Designing a minibinder against a cupin type-2 domain-containing protein from Pseudomonadota

Target sequence: MLVGYIHKPKGTGARMHTHPNEQFNFVLKGTLHGSVDGHDFVAPQGTLIYIPADTPHTISATQEEDVIFLAIKDLSHGIIGTAVDGTMDGALYDPGFEPGATKA

Starting binder sequence: GVPPLKLDDEEDLRELVRILAPYLKKSKKLSKKERRKERIKMIFKVVKLFARVAKRKGKKSKIRVRIYKMKDGTIIIIEGDNFRLILVETN

Structure prediction before any mutation:
Amino acid sequence: MLVGYIHKPKGTGARMHTHPNEQFNFVLKGTLHGSVDGHDFVAPQGTLIYIPADTPHTISATQEEDVIFLAIKDLSHGIIGTAVDGTMDGALYDPGFEPGATKA
Amino acid sequence: GVPPLKLDDEEDLRELVRILAPYLKKSKKLSKKERRKERIKMIFKVVKLFARVAKRKGKKSKIRVRIYKMKDGTIIIIEGDNFRLILVETN
């Protein structure tokens, strides 16, 4: 079982991905944005989000503030970083959301 | 607005993990129907934990449940005054 303490810098996100692990995210500070199974959500501090197995999802922080959350999942299905397309080596940023990107 | 729930005691965070971890370990061995049953039991424990933490901080939690049914799944939102659970279920 994995419990990750994740600090996501403002203006960062990830590409849509899946993994076989069910996952919970619990927001400790800031606001987590994202999508699960095509349904967008805004998750302020104190929100627990359930992500079903094999379900497309993405998460991001806004340009305005960092977000800190716990990621809780069982790793018995394999490792996180290679489950979808072999490029899960960290966050893939959307255009304009890279660290240091200039807001238009 | 309502101030967000802060689990400011490490033991509360550990208890959250203790509630979630058994579900996650057994759910892969269950049918979809049995996973849903076990998930409901686990969610009940999470809501109790969050309500207990909120009460310790002098807040009274009214629990609201909203269910949004869609053609490819269901979104269940369970809210107290200062916490929220967002549950996505796929068909």

All structures and effects on binding here are computational predictions, not measurements.

Problem: Binder L20 rests against target F24, L48 and I72, and binder V88 against target V36 and P52. Do L to I at position 20 and V to E at position 88 improve binding, or are they a liability?

Solution: They are a large predicted liability and are dropped. The mutant has no reliable placement on the target. A misfitting branched side chain or a charge beside nonpolar residues could be responsible.

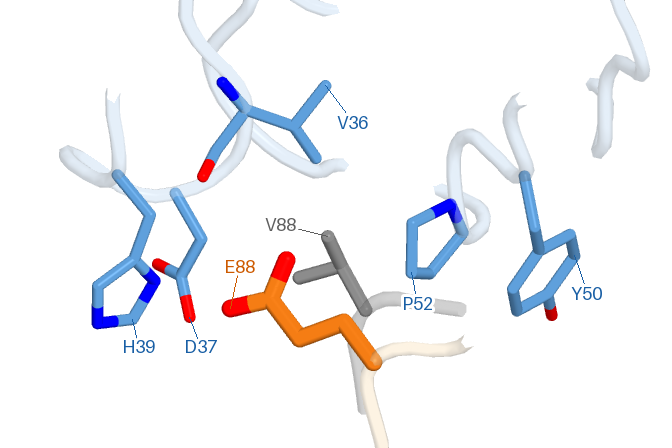
V to E at position 88, with the old side chain gray, the new one orange, and target V36, D37, H39, Y50 and P52 blue. Each close-up shows one of several predicted models, with close polar atoms joined by dashes; the text counts only contacts that most of the models share.

Problem: Binder L7 and L16 both touch target F26. What happens with L to E at position 7 and L to I at position 16?

Solution: Predicted binding is roughly unchanged, and neither is kept. I16 still meets target F26, but E7 has no lasting partner and its loop releases target Q45. New contacts, including binder L13 with target F26 and L28, may compensate.

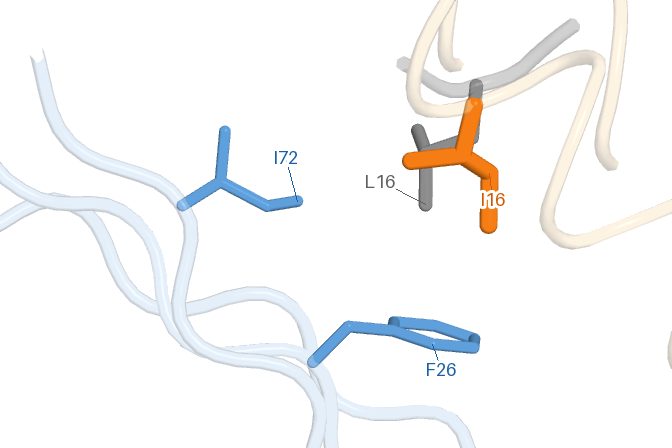
L to I at position 16, with target F26 and I72.

Problem: Is the mutant with L to V at position 7, the loop site touching target F26, a stronger binder?

Solution: No, it is predicted to bind about as well, so L7 stays. Valine still reaches target F26, as binder L13 now does, suggesting that leucine is dispensable here.

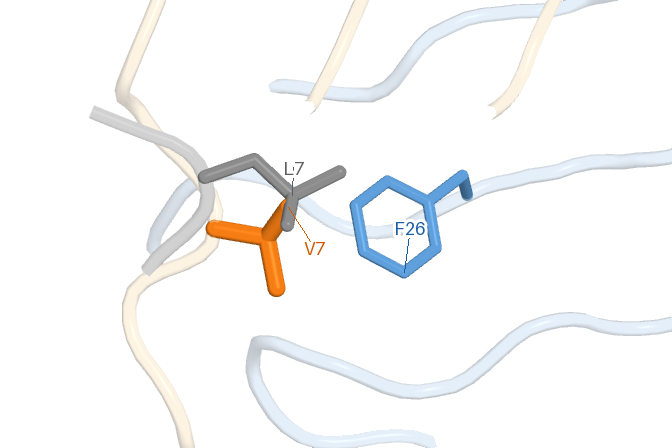
L to V at position 7, with target F26.

Problem: Binder K6 grazes target Q45, while L20 in the first helix meets target F24, L48 and I72. K to Y at position 6 with L to W at position 20: good idea or bad?

Solution: Predicted binding drops sharply, and both are discarded. No dependable complex emerges. Tryptophan may be too bulky for this hydrophobic patch, though its effect is not isolated.

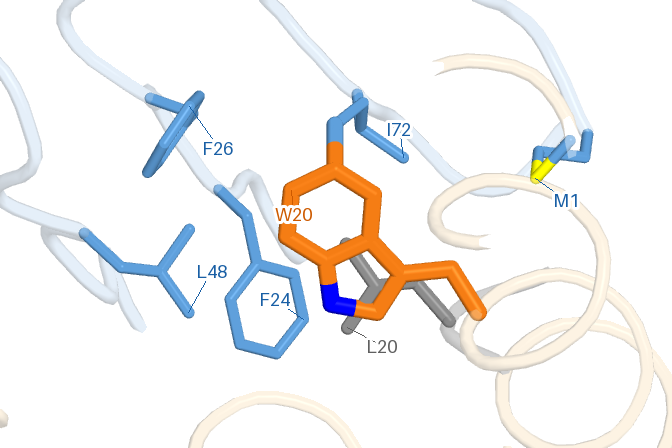
L to W at position 20, with target M1, F24, F26, L48 and I72.

Problem: Binder V46, in the second helix, lightly brushes target L48. Does V to K at position 46 outperform the running best?

Solution: No, it is predicted to underperform badly, with no convincing bound arrangement, so V46 stays. Lysine probably buries a charge in nonpolar surroundings, disturbing the interface or the binder's own fold.

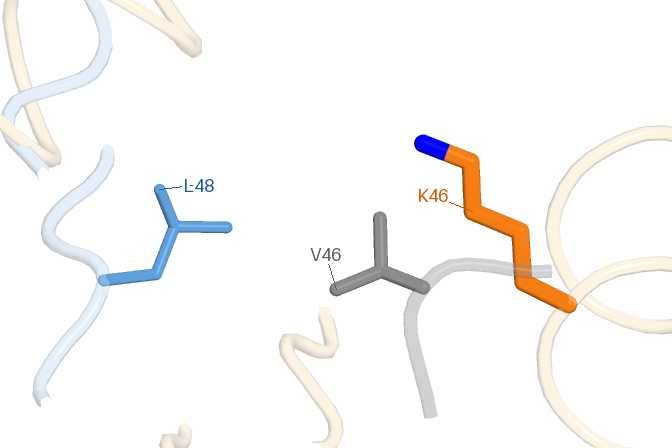
V to K at position 46, laid onto the earlier design's pose, with target L48.

Problem: Binder F50 contacts target F26, and binder D72 lies near the similarly charged target D37. How would F to L at position 50 and D to E at position 72 change engagement?

Solution: Modelled engagement is about the same, and neither is adopted. L50 preserves the contact with target F26, so an aromatic ring seems unnecessary. E72, still negative, only skims target D37 and H39.

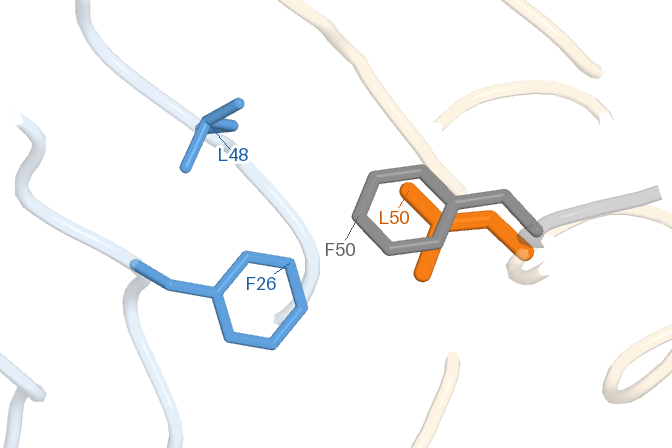
F to L at position 50, with target F26 and L48.

Problem: Binder Y68, in the first strand, has no consistent target contact. Does Y to E at position 68 improve binding, or is it a liability?

Solution: It improves predicted binding and joins the running best. E68 hydrogen bonds to target H39, and binder V88 gains a backbone hydrogen bond with target Y50. The carboxylate likely gives the histidine a suitable acceptor.

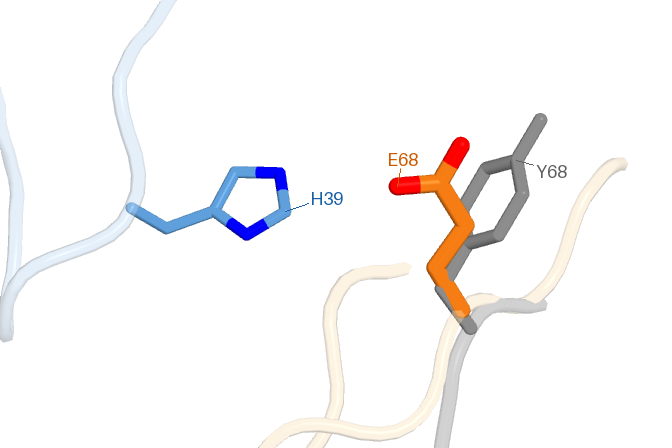
Y to E at position 68, with target H39.

Problem: Binder R39 forms a salt bridge with target E22 and a hydrogen bond with Y50. Binder R84 bonds to the backbone of target V42, touches P44 and T47, and pairs its backbone with G46 and L48. What happens with R to Q at position 39 and R to D at position 84?

Solution: Predicted binding gets much weaker, with no trustworthy placement, so both arginines stay. Glutamine cannot form the salt bridge, and aspartate is short and poorly suited to strands. Either could explain the loss.

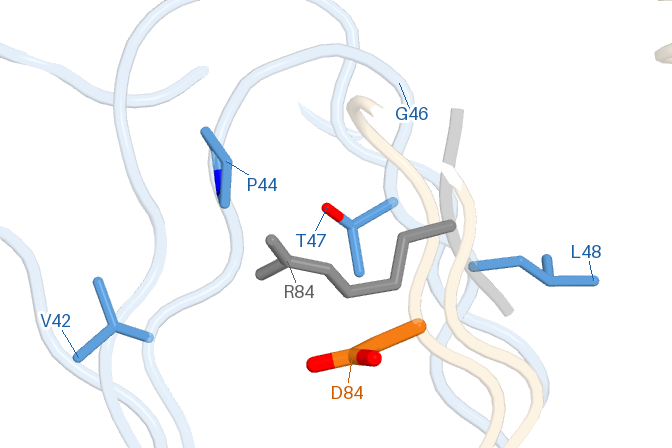
R to D at position 84, with target V42, P44, G46, T47 and L48.

Problem: Is the mutant with only R to K at position 84, replacing the side chain that bonds to target V42, a stronger binder?

Solution: No, it is expected to bind about as well, and R84 remains. K84 loses that bond but retains the contact with target T47 and backbone pairing with G46 and L48. The arginine's side-chain bond thus appears optional.

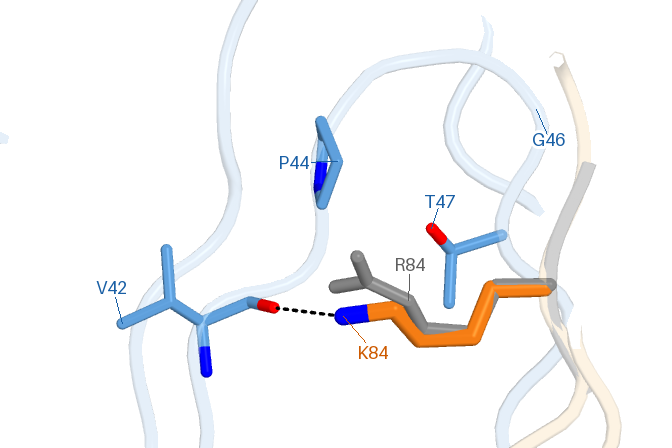
R to K at position 84, with target V42, P44, G46 and T47.

Problem: Binder E68 bonds to target H39, and binder D72 sits near target D37. E to H at position 68 with D to N at position 72: good idea or bad?

Solution: Predicted binding drops, and the pair is rejected. H68 loses the bond, N72 only grazes target D37, and the backbone bond from binder V88 to target Y50 disappears. Losing glutamate plausibly outweighs any relief of charge repulsion.

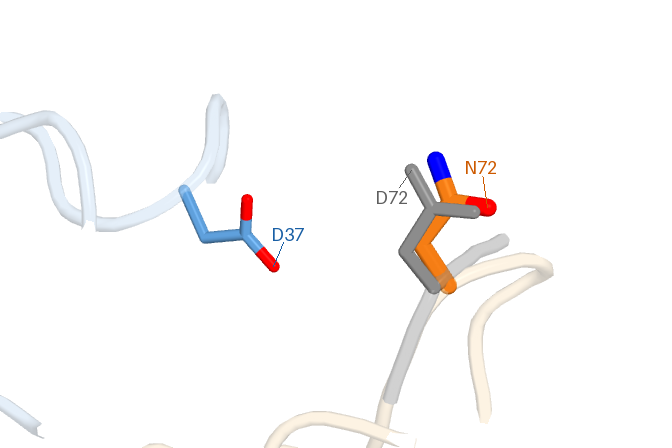
D to N at position 72, with target D37.

Problem: In the binder's third strand, L85 touches target L48, while V88 touches target V36 and P52 and pairs with Y50. Does L to I at position 85 with V to H at position 88 outperform the running best?

Solution: Yes, it is predicted to outperform it, and both carry forward. I85 still meets target L48. H88 keeps valine's contacts, adds target H39 and F41, and hydrogen bonds to H39 and the Y50 backbone. A ring that can both pack and bond is the likelier contributor, although neither substitution is tested alone.

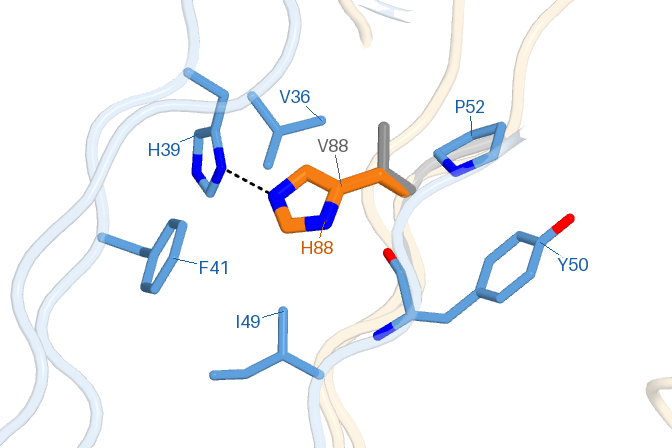
V to H at position 88, with target V36, H39, F41, I49, Y50 and P52.

Problem: Binder L5 makes a backbone hydrogen bond to target Q45. How would L to W at position 5 change engagement?

Solution: Computed engagement is essentially unchanged, so L5 stays. W5 lies against target Y5 and L28 and gives up the bond, perhaps an even trade.

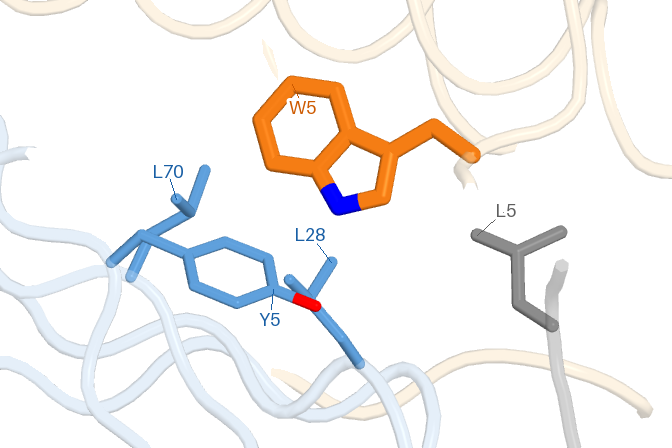
L to W at position 5, with the old binder laid onto the new pose beside target Y5, L28 and L70.

Problem: Binder M70, in the first strand, leans on target H39. Does M to T at position 70 improve binding, or is it a liability?

Solution: Neither; it is predicted to be neutral and is not kept. T70 still touches target H39, which may suffice. Binder K28 loses polar links to target D74 and S76, and binder E68 its bond to target H39, at no apparent cost.

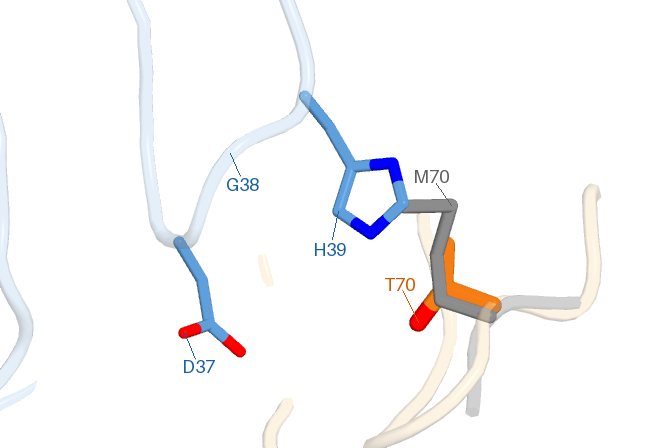
M to T at position 70, with target D37, G38 and H39.

Problem: Binder K69 has no regular target partner, and binder D72 still faces the negative target D37. What happens with K to P at position 69 and D to N at position 72?

Solution: Predicted binding improves, and both enter the running best. N72 hydrogen bonds to target D37 through side chain and backbone, and binder M70 and K71 also reach it, although binder E68 loses its bond to target H39. Asparagine removes a like-charge pairing, but it made no such bonds in the earlier mutant. P69, which itself stays off the target, may help position the loop.

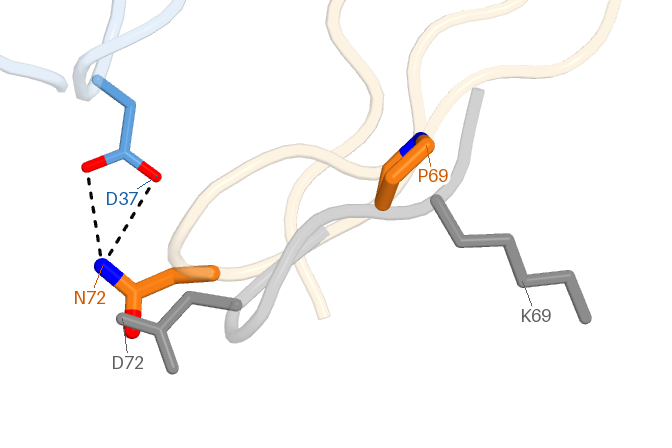
D to N at position 72 and K to P at position 69, with target D37.

Problem: Binder K28 contacts target S76, and binder F83 just brushes target G46. Is the mutant with K to R at position 28 and F to W at position 83 a stronger binder?

Solution: No, its predicted binding is similar, and neither is retained. Both new residues repeat the old contacts, probably because their chemistry is so alike.

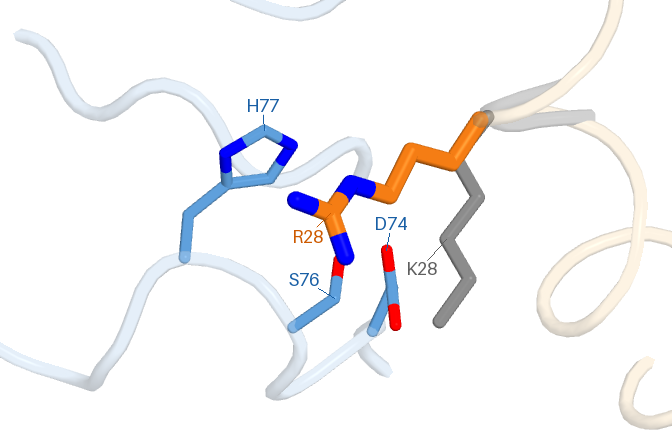
K to R at position 28, with target D74, S76 and H77.

Problem: F to W at position 83 alone, in the binder loop skimming target G46: good idea or bad?

Solution: Neither, really. Predicted binding holds steady, and F83 stays. The larger ring also only skims target G46, apparently finding no extra surface.

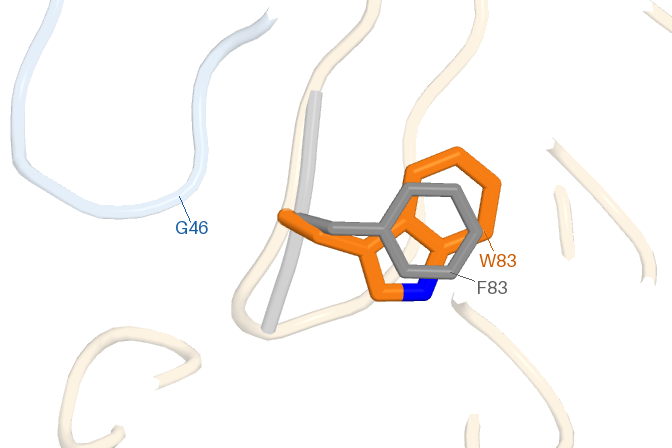
F to W at position 83, with target G46.

Problem: Binder K25 and F83 make glancing contact with target M1 and G46, respectively. Does K to R at position 25 with F to W at position 83 outperform the running best?

Solution: No, predicted performance is on par, and neither is kept. Both contacts remain marginal, suggesting that these sites contribute little.

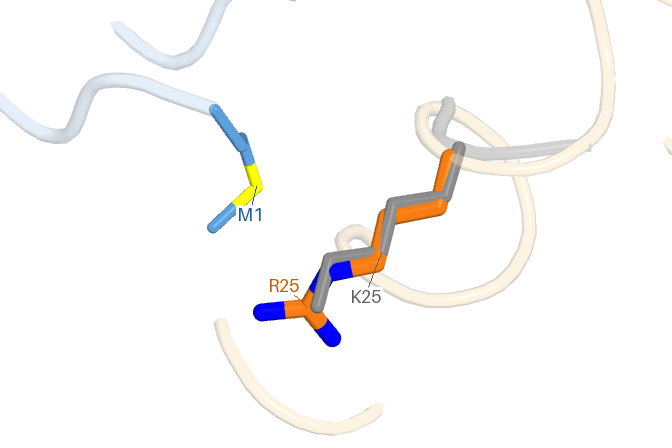
K to R at position 25, with target M1.

The overall best design carries E68, P69, N72, I85 and H88. It has a confidently modelled interface and is predicted to bind far better than the starting binder.

Final sequence: GVPPLKLDDEEDLRELVRILAPYLKKSKKLSKKERRKERIKMIFKVVKLFARVAKRKGKKSKIRVRIEPMKNGTIIIIEGDNFRIILHETN

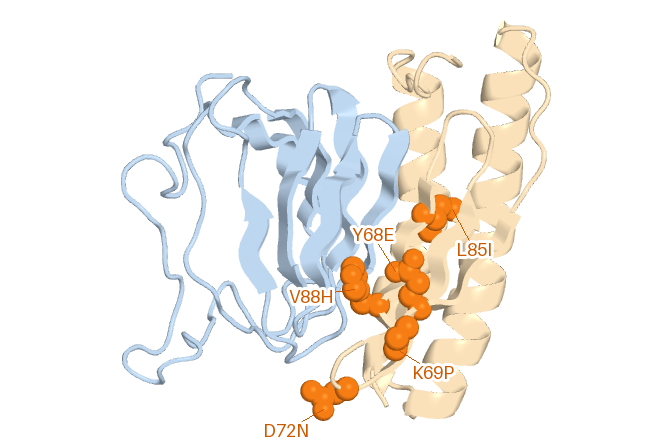
The final complex, with the target pale blue, the binder pale orange, and side chains that differ from the start as orange spheres.

The predictions favor hydrophobic cover for target F24, F26, L48 and I72, supplied by binder L16, L20, L24, M42, V46 and F50. Beside this patch, binder Y23, S27 and R39 give target E22 hydrogen bonds and a positive partner. Binder residues 84 to 88 pair as a strand with target G46, L48 and Y50, with arginine or lysine suiting position 84 and an aliphatic side chain position 85.

The predicted gains cluster around target D37 and H39. They come with binder H88 alongside I85, neutral N72 alongside P69, and E68, though its hydrogen bond does not persist in the final model. The predictions argue against lysine at position 46. From paired substitutions only, they also discourage replacing L20, losing R39, placing histidine at position 68, or putting an acidic side chain at position 84 or 88.